Antibody Fv design against PBS lyase from Calothrix sp. 336/3

Target sequence: MALSNESDENLSRRAIQSKEDAMEAWQKWLSWGENDKVGAALIDKIASFGLGDPEIIEFLEGRTTSGIPMIRLAASDALTRLAAQGDVLAIAASQRCQKHHRL

Starting Fv: VH: EVQLQQSGTVLARPGASVKMSCKASGYTFGDYPIHWVKQRPGQGLEWIGTIGIGLPLTSYNQKFKGKAKLTAVTSASTAYMEVSSLTNEDSAVYYCTRRQQRNGVARVYWGQGTSVTVSS VL: DVLMTQTPLSLPVSLGDQASISCRSSQSLLDDDGDNSLEWYLQKPGQSPKLLIYKASNRNSGVPDRFSGSGSGTDFTLKISRVEAEDLGVYYCFQSKENPTFGGGTKLEIK

Backbone model:
């Protein structure tokens, strides 16, 4: 809930134990973060809670068109991994992203 | 380039609600949150809250919880703020702002402001 | 909340004078990287605020070198070495170490 500027270093070392923790860290990075590698790692962490979670799948799909290259790549890779685990929504999202990319 | 275009001046009665908009262009809307700031006539700046795009995570200044409600429509690249139960204390210019701090460069973009006047 | 106290509230000057504005925070604004989460803004009449200084001392792109920011932790200063007409307006400090708060403002105006 709090919107405090936490350094990129602290965000990268944060103990993230839940979807809510990951979302809070992402919001802080999105608001104040400077290091795109940290942002990409948070995408991976959010994705680790994504199996069977339509909200996370939709979030990841939205990030595949980010203007930030490392975020686009992390989101696309995360959807691919979730699809490989059999998540039906991730499979569909991954297919849509492949079509968009080829355009 | 990056622009935040806010909705027009509002004249309102006490007790009513107002919903104002902030349309973003020149960047991918989901890449940055939208912050909202209040400025009463002749007074300083006050952070109202911040809405993250893509995940439903909104942070509020405790003073504005229940007073302000932040929403966004990603397909329209537009953020909204609704201010309820209006009183004279809500008469202000309201700004939306977006910031970027990448590679040691800070860029802060402000909308032009929405003026709200609450009169009896 | 972090309280940001600016002094003076009004700073009358003549063009060409040096101006100095103080901002004190109720808590340290230093992060673990040694950066201060402190910014300075100028708001001219009828305009939205403009970023001058970030991380306490870094000038934003296009800001003249007559502006300088200094300080660390809880005590910060903005200096203008030679005030010009375009520098008049209200200056705000801003912190983001916690939920964002602004200082009360300092009006730089002609004597």
């Amino acid at each position: 809930m709090a919107l405090s500027n936490e350094s990129d270093e602290n965000l990268s070392r944060r103990a993230i134990q839940s979807k809510e923790d990951a979302m809070e860290a992402w919001q802080k990075w999105l608001s104040w973060g400077e290091n795109d590698k940290v942002g990409a790692a948070l995408i991976d962490k959010i994705a680790s809670f994504g199996l069977g979670d339509p909200e996370i799948i939709e979030f990841l799909e939205g990030r595949t068109t980010s203007g930030i290259p490392m975020i686009r790549l992390a989101a696309s890779d995360a959807l691919t991994r979730l699809a490989a685990q059999g998540d039906v929504l991730a499979i569909a999202a991954s297919q849509r992203c492949q079509k968009h990319h080829r355009l | 380039e990056v622009q935040l275009q806010q909705s027009g001046t509002v004249l309102a009665r006490p007790g009513a609600s107002v919903k104002m908009s902030c349309k973003a262009s020149g960047y991918t809307f989901g890449d940055y949150p939208i912050h909202w700031v209040k400025q009463r006539p002749g007074q300083g700046l006050e952070w109202i809250g911040t809405i993250g795009i893509g995940l439903p995570l909104t942070s509020y200044n405790q003073k504005f919880k229940g007073k302000a409600k932040l929403t966004a429509v990603t397909s329209a690249s537009t953020a909204y703020m609704e201010v309820s139960s209006l009183t004279n204390e809500d008469s202000a210019v309201y700004y939306c702002t977006r910031r970027q701090q990448r590679n040691g460069v800070a860029r802060v973009y402000w909308g032009q402001g929405t003026s709200v006047t609450v009169s009896s | 909340d972090v309280l940001m106290t600016q002094t003076p509230l009004s700073l009358p000057v003549s063009l060409g004078d040096q101006a100095s504005i103080s901002c004190r925070s109720s808590q340290s604004l230093l992060d673990d990287d040694g950066d201060n989460s402190l910014e300075w803004y100028l708001q001219k009449p009828g305009q939205s605020p403009k970023l001058l200084i970030y991380k306490a001392s870094n000038r934003n792109s296009g800001v003249p070198d007559r502006f300088s920011g200094s300080g660390s932790g809880t005590d910060f200063t903005l200096k203008i070495s030679r005030v010009e007409a375009e520098d008049l307006g209200v200056y705000y400090c801003f912190q983001s170490k916690e939920n964002p708060t602004f200082g009360g403002g300092t009006k730089l105006e002609i004597k």

The site spanned the target's N-terminal loop, a helical stretch from Met23 to Trp32 with the loop after it, and a patch from Glu55 to Ile68. Each chain is numbered sequentially. Antibody residues are marked heavy or light, and all others belong to the target. All structures and outcomes were computed, and none was confirmed by experiment.

For the heavy Tyr32→Met variant, the first trial, binding was expected to be weaker than the starting design's. Methionine packed against Leu30, which tyrosine had only grazed, but neighbouring heavy Asp31 lost contacts with Ser66, Gly67 and Ile68. The tyrosine may have helped position this part of CDR-H1.

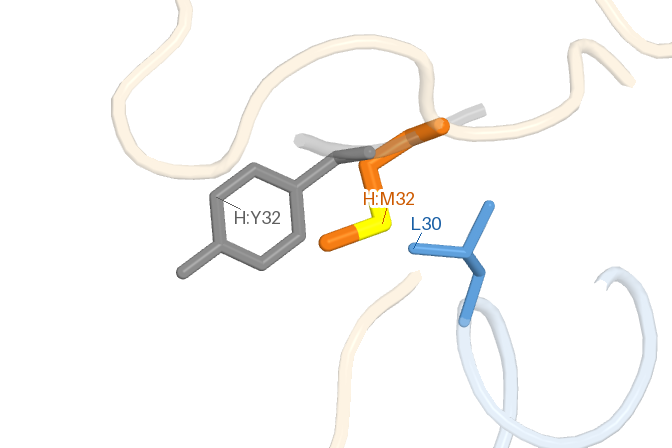
Heavy Tyr32→Met beside target Leu30, with the old side chain gray, the new one orange and the target blue. Only one of the repeated predictions is pictured each time, with dashes for its possible hydrogen bonds; the description keeps to bonds found in a majority of the models.

When heavy Asp31→Glu + heavy His35→Asp + heavy Leu55→Arg + light Ser96→Thr were introduced, predicted binding was greatly weakened. The variant could not be placed reliably on the target. Two substitutions put charges where side chains had packed against Trp32, Met23 and Phe59, a plausible cost, though none was tested alone.

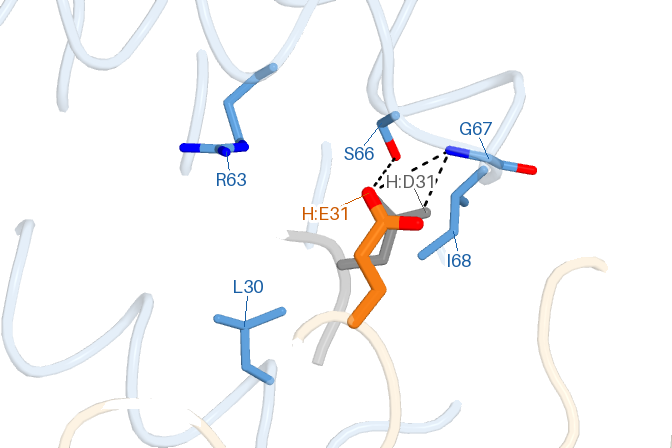
Heavy Asp31→Glu with target Leu30, Arg63, Ser66, Gly67 and Ile68.

There was reason to expect that heavy Gly30→Thr + heavy Pro33→Asn + heavy Gln101→Glu + light Asn99→Gly made binding weaker. Heavy Thr30 hydrogen-bonded to Arg63, and heavy Asn33 to Ser31 and the Gln27 backbone. However, heavy Glu101 brought a like charge near Glu34, and light Gly99 gave up a hydrogen bond to the Leu3 backbone, which may have outweighed those gains.

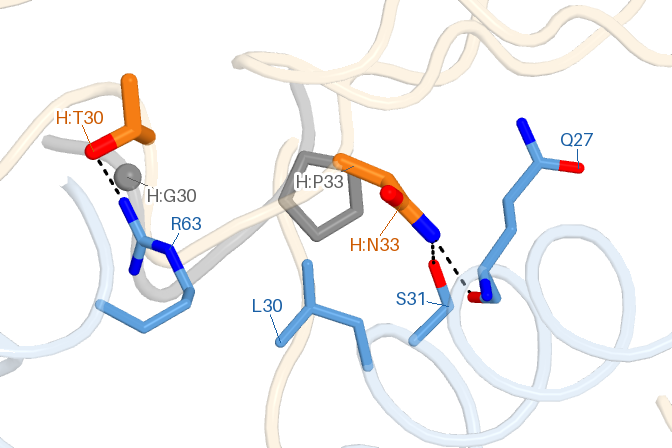
Heavy Pro33→Asn and Gly30→Thr with target Gln27, Leu30, Ser31 and Arg63.

The heavy Asp31→Glu + heavy Gly52→Tyr + heavy Gly54→Leu + light Glu98→Phe variant was predicted to engage the target far less strongly than the parent sequence did. No dependable binding mode emerged. The glycines had lain close to Gln27 and Phe59, so bulky replacements may have crowded CDR-H2.

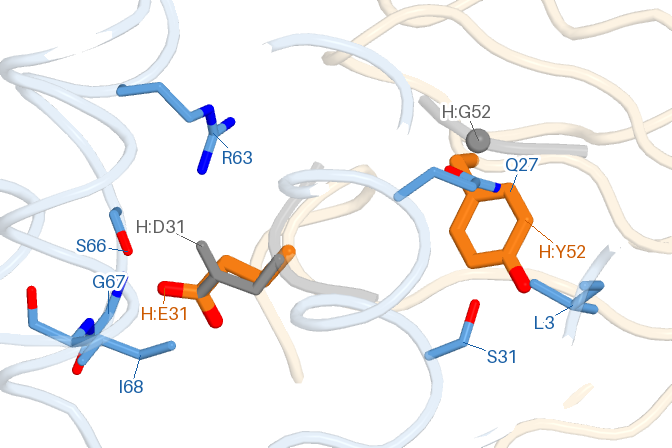
Heavy Asp31→Glu and Gly52→Tyr, overlaid on the parent pose, near target Gln27, Ser31, Arg63 and Ser66.

The short version for light Asp33→Asn: likely better binding. Aspartate had sat loosely against Ser7 and Glu9, whereas asparagine brushed only Ser7. Removing a negative charge near Glu9 probably eased repulsion, even though heavy Arg102 lost its salt bridge with Asp36. This variant became the parent sequence.

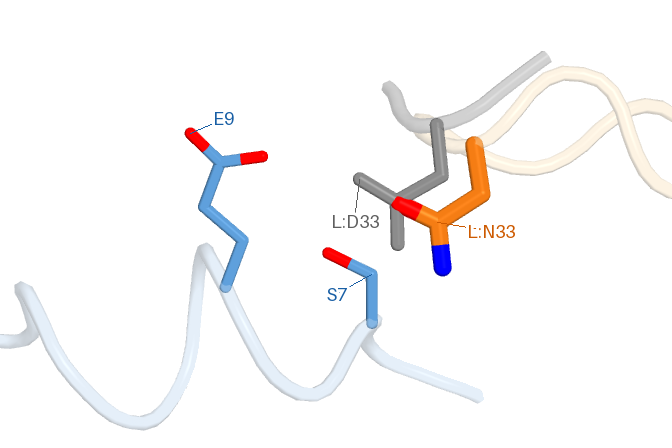
Light Asp33→Asn beside target Ser7 and Glu9.

Heavy Asp31→Leu rendered the binder much less potent at binding in the prediction, which gave no trustworthy pose. Aspartate had formed a salt bridge with Arg63 and hydrogen bonds to Ser66 and the Gly67 backbone. Leucine's side chain could supply none of these, suggesting that this polar anchor was important.

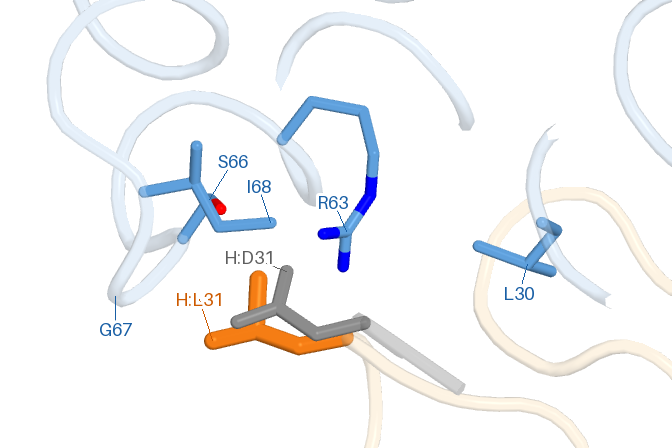
Heavy Asp31→Leu, overlaid on the parent pose, with target Arg63, Ser66, Gly67 and Ile68.

For the heavy Leu55→Gly variant, binding was expected to be weaker than the parent sequence's. Leucine had packed against Met23, Glu55 and Phe59, while glycine scarcely reached Met23 and Phe59. The substitution probably left a largely hydrophobic patch unfilled.

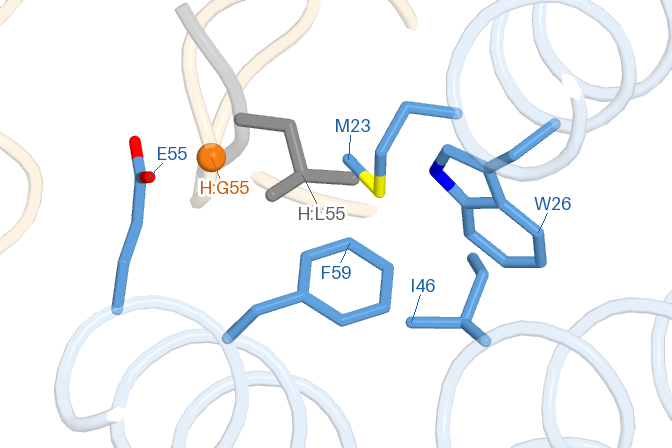
Heavy Leu55→Gly among target Met23, Trp26, Ile46, Glu55 and Phe59.

When heavy Gly52→Asp was introduced, modelled binding was sharply weakened. Glycine had made slight contact with Gln27, and aspartate added only a glancing one with Leu30. Meanwhile heavy Asp31 lost its salt bridge, heavy Pro56 left Glu55 and heavy Leu57 left Met23. A side chain here may have displaced the surrounding loops.

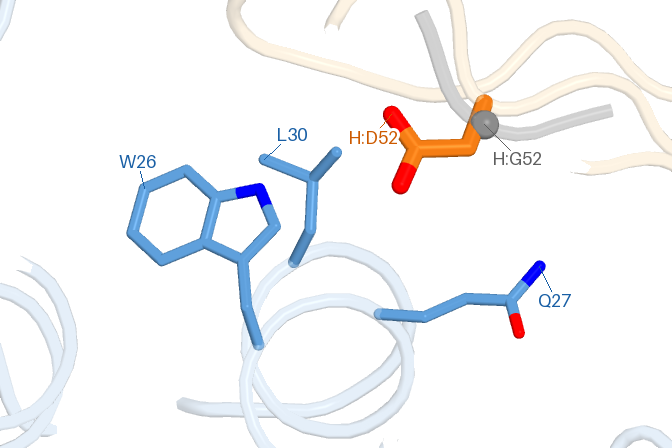
Heavy Gly52→Asp near target Trp26, Gln27 and Leu30.

There was reason to expect that heavy Gly30→Gln + heavy Arg102→Leu + heavy Asn103→Phe + light Pro100→Tyr made binding much weaker. The docking was too uncertain to show new contacts. Heavy Arg102 had packed against Trp29, Glu34 and Ile68 and hydrogen-bonded to the Leu30 backbone, and light Pro100 had rested on Trp32. Disturbing either could have contributed.

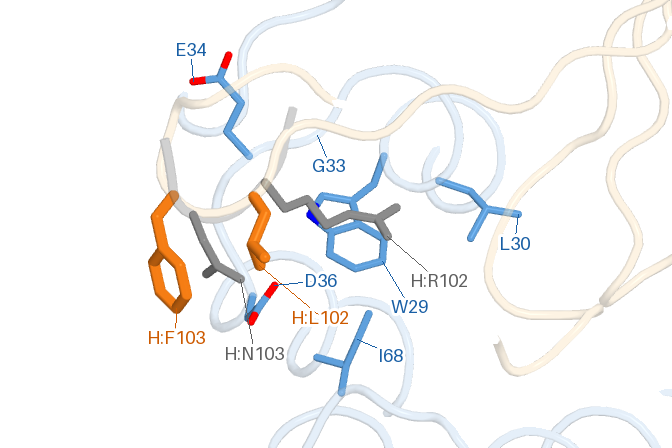
Heavy Arg102→Leu and Asn103→Phe, overlaid on the parent pose, near target Trp29, Leu30, Glu34 and Asp36.

The heavy Pro33→Val + heavy Leu55→Phe + light Asp32→Thr + light Ser37→Tyr variant was predicted to engage the target more strongly than the parent sequence did. Valine kept the packing on Leu30 and Ser31, and phenylalanine added Lys19 to leucine's contacts. Light Thr32 gave up hydrogen bonds to Ser7 and Asn10, while light Tyr37 traded a hydrogen bond to Asn5 for packing. Broader packing may have helped, but no single substitution could be credited. All four were carried forward.

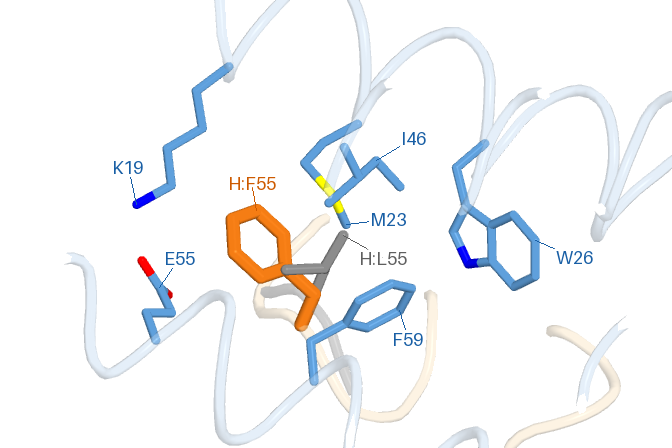
Heavy Leu55→Phe among target Lys19, Met23, Trp26, Ile46, Glu55 and Phe59.

The short version for heavy Val33→Asn: likely worse binding. Asparagine still packed on Leu30 and gained hydrogen bonds to Ser31 and the Gln27 backbone, but heavy His35 lost contact with Trp32. Burying an amide means stripping away its water, and the new bonds may not have repaid that cost.

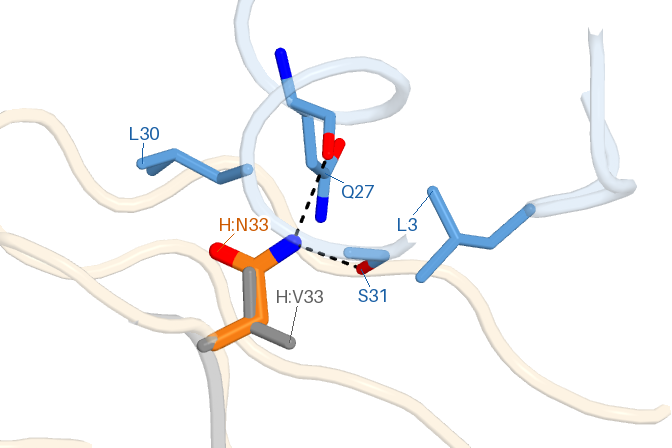
Heavy Val33→Asn with target Leu3, Gln27, Leu30 and Ser31.

Heavy His35→Leu + heavy Phe55→Leu + heavy Ser59→Thr + light Tyr37→Leu rendered the binder less potent in the prediction. Heavy Leu35 lacked histidine's packing on Trp32, and heavy Thr59 exchanged a hydrogen bond to the Met1 backbone for contact with Leu3. Heavy Leu55 reached Ile46 instead of Lys19, and light Leu37 stayed against Asn5. The lost Trp32 contact was one possible cause among several.

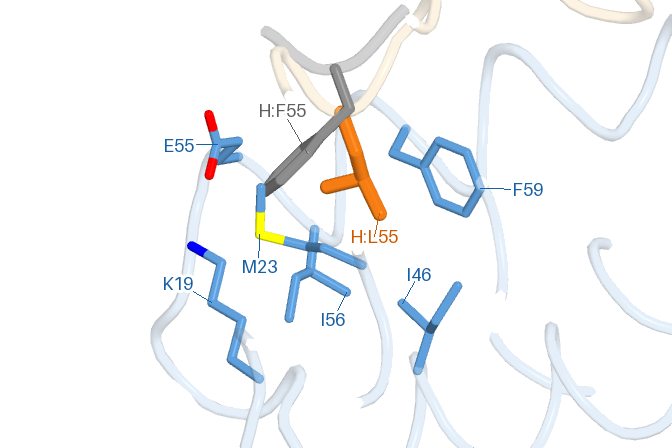
Heavy Phe55→Leu among target Lys19, Met23, Ile46, Glu55, Ile56 and Phe59.

For the heavy Ala106→Lys variant, binding was expected to be stronger than the parent sequence's. Neither residue touched the target consistently, so contacts did not explain the gain. Longer-range attraction to the acidic Glu34 and Asp36 was a possibility. The lysine was retained.

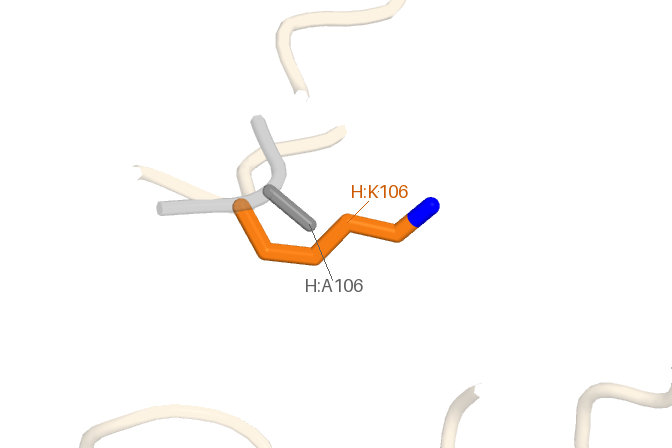
Heavy Ala106→Lys, with no target residue near enough to draw.

When light Pro100→Phe was introduced, predicted binding was greatly weakened. Phenylalanine packed on Trp32 as proline had, but heavy His35 lost its own contact there, and light Ser96 lost its backbone hydrogen bond with Asn5. The larger ring probably disrupted the fit around the tryptophan.

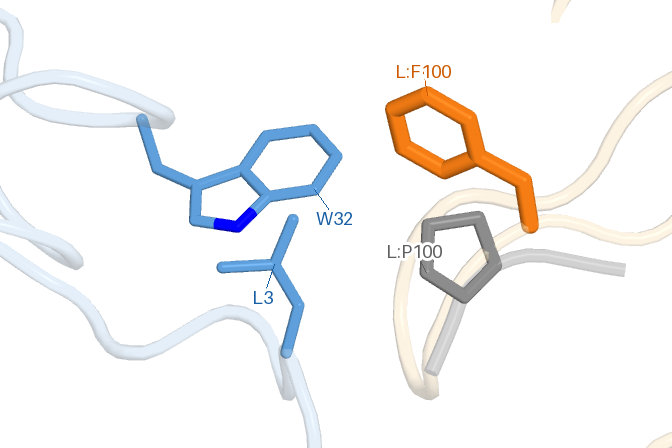
Light Pro100→Phe with target Leu3 and Trp32.

There was reason to expect that heavy Pro56→Gly made binding stronger. Proline had only skimmed Glu55, and glycine made no lasting contact. Next door, heavy Phe55 left Lys19 and gained Trp26 and Ile46, suggesting that a more flexible backbone let the ring settle into the hydrophobic patch. This substitution was kept.

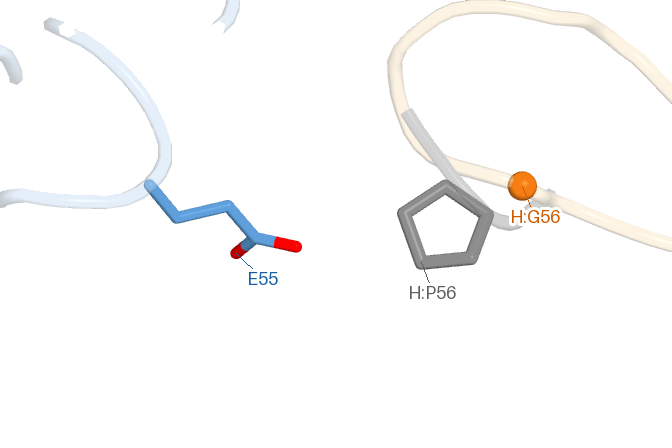
Heavy Pro56→Gly beside target Glu55.

That variant was the best overall, with a confidently modelled interface and far better predicted binding than the start. It carried heavy Val33, Phe55, Gly56 and Lys106 and light Thr32, Asn33 and Tyr37. In its final model, heavy Lys106 formed a salt bridge with Glu34, and light Asn33 hydrogen-bonded to Ser7.

Final Fv: VH: EVQLQQSGTVLARPGASVKMSCKASGYTFGDYVIHWVKQRPGQGLEWIGTIGIGFGLTSYNQKFKGKAKLTAVTSASTAYMEVSSLTNEDSAVYYCTRRQQRNGVKRVYWGQGTSVTVSS VL: DVLMTQTPLSLPVSLGDQASISCRSSQSLLDTNGDNYLEWYLQKPGQSPKLLIYKASNRNSGVPDRFSGSGSGTDFTLKISRVEAEDLGVYYCFQSKENPTFGGGTKLEIK

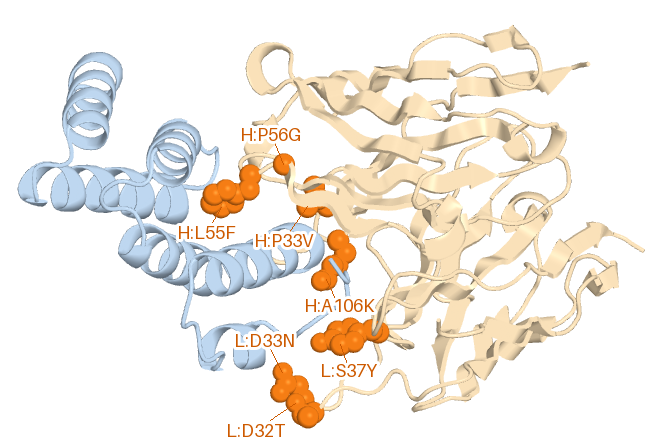
The final complex, with the target pale blue, the binder pale orange and side chains differing from the start as orange spheres.

Against this target, the predictions favored aspartate at heavy 31 for Arg63, Ser66 and Gly67, and a compact nonpolar residue at heavy 33 against Leu30. They favored a large hydrophobic side chain at heavy 55, with glycine beside it at heavy 56, to cover Met23, Trp26, Ile46 and Phe59. Trp32 was best served by keeping heavy His35 and light Pro100. Positive side chains suited the Glu34 region, including heavy Arg102, heavy Lys106 and light Lys55, while a neutral amide suited light 33 near Glu9.

The predictions argued against side chains at heavy 52, extra bulk at light 100, and asparagine at heavy 33 despite its added hydrogen bonds. They also disfavored negative charge near the target's glutamates and substitutions that loosened the heavy Asp31 anchor.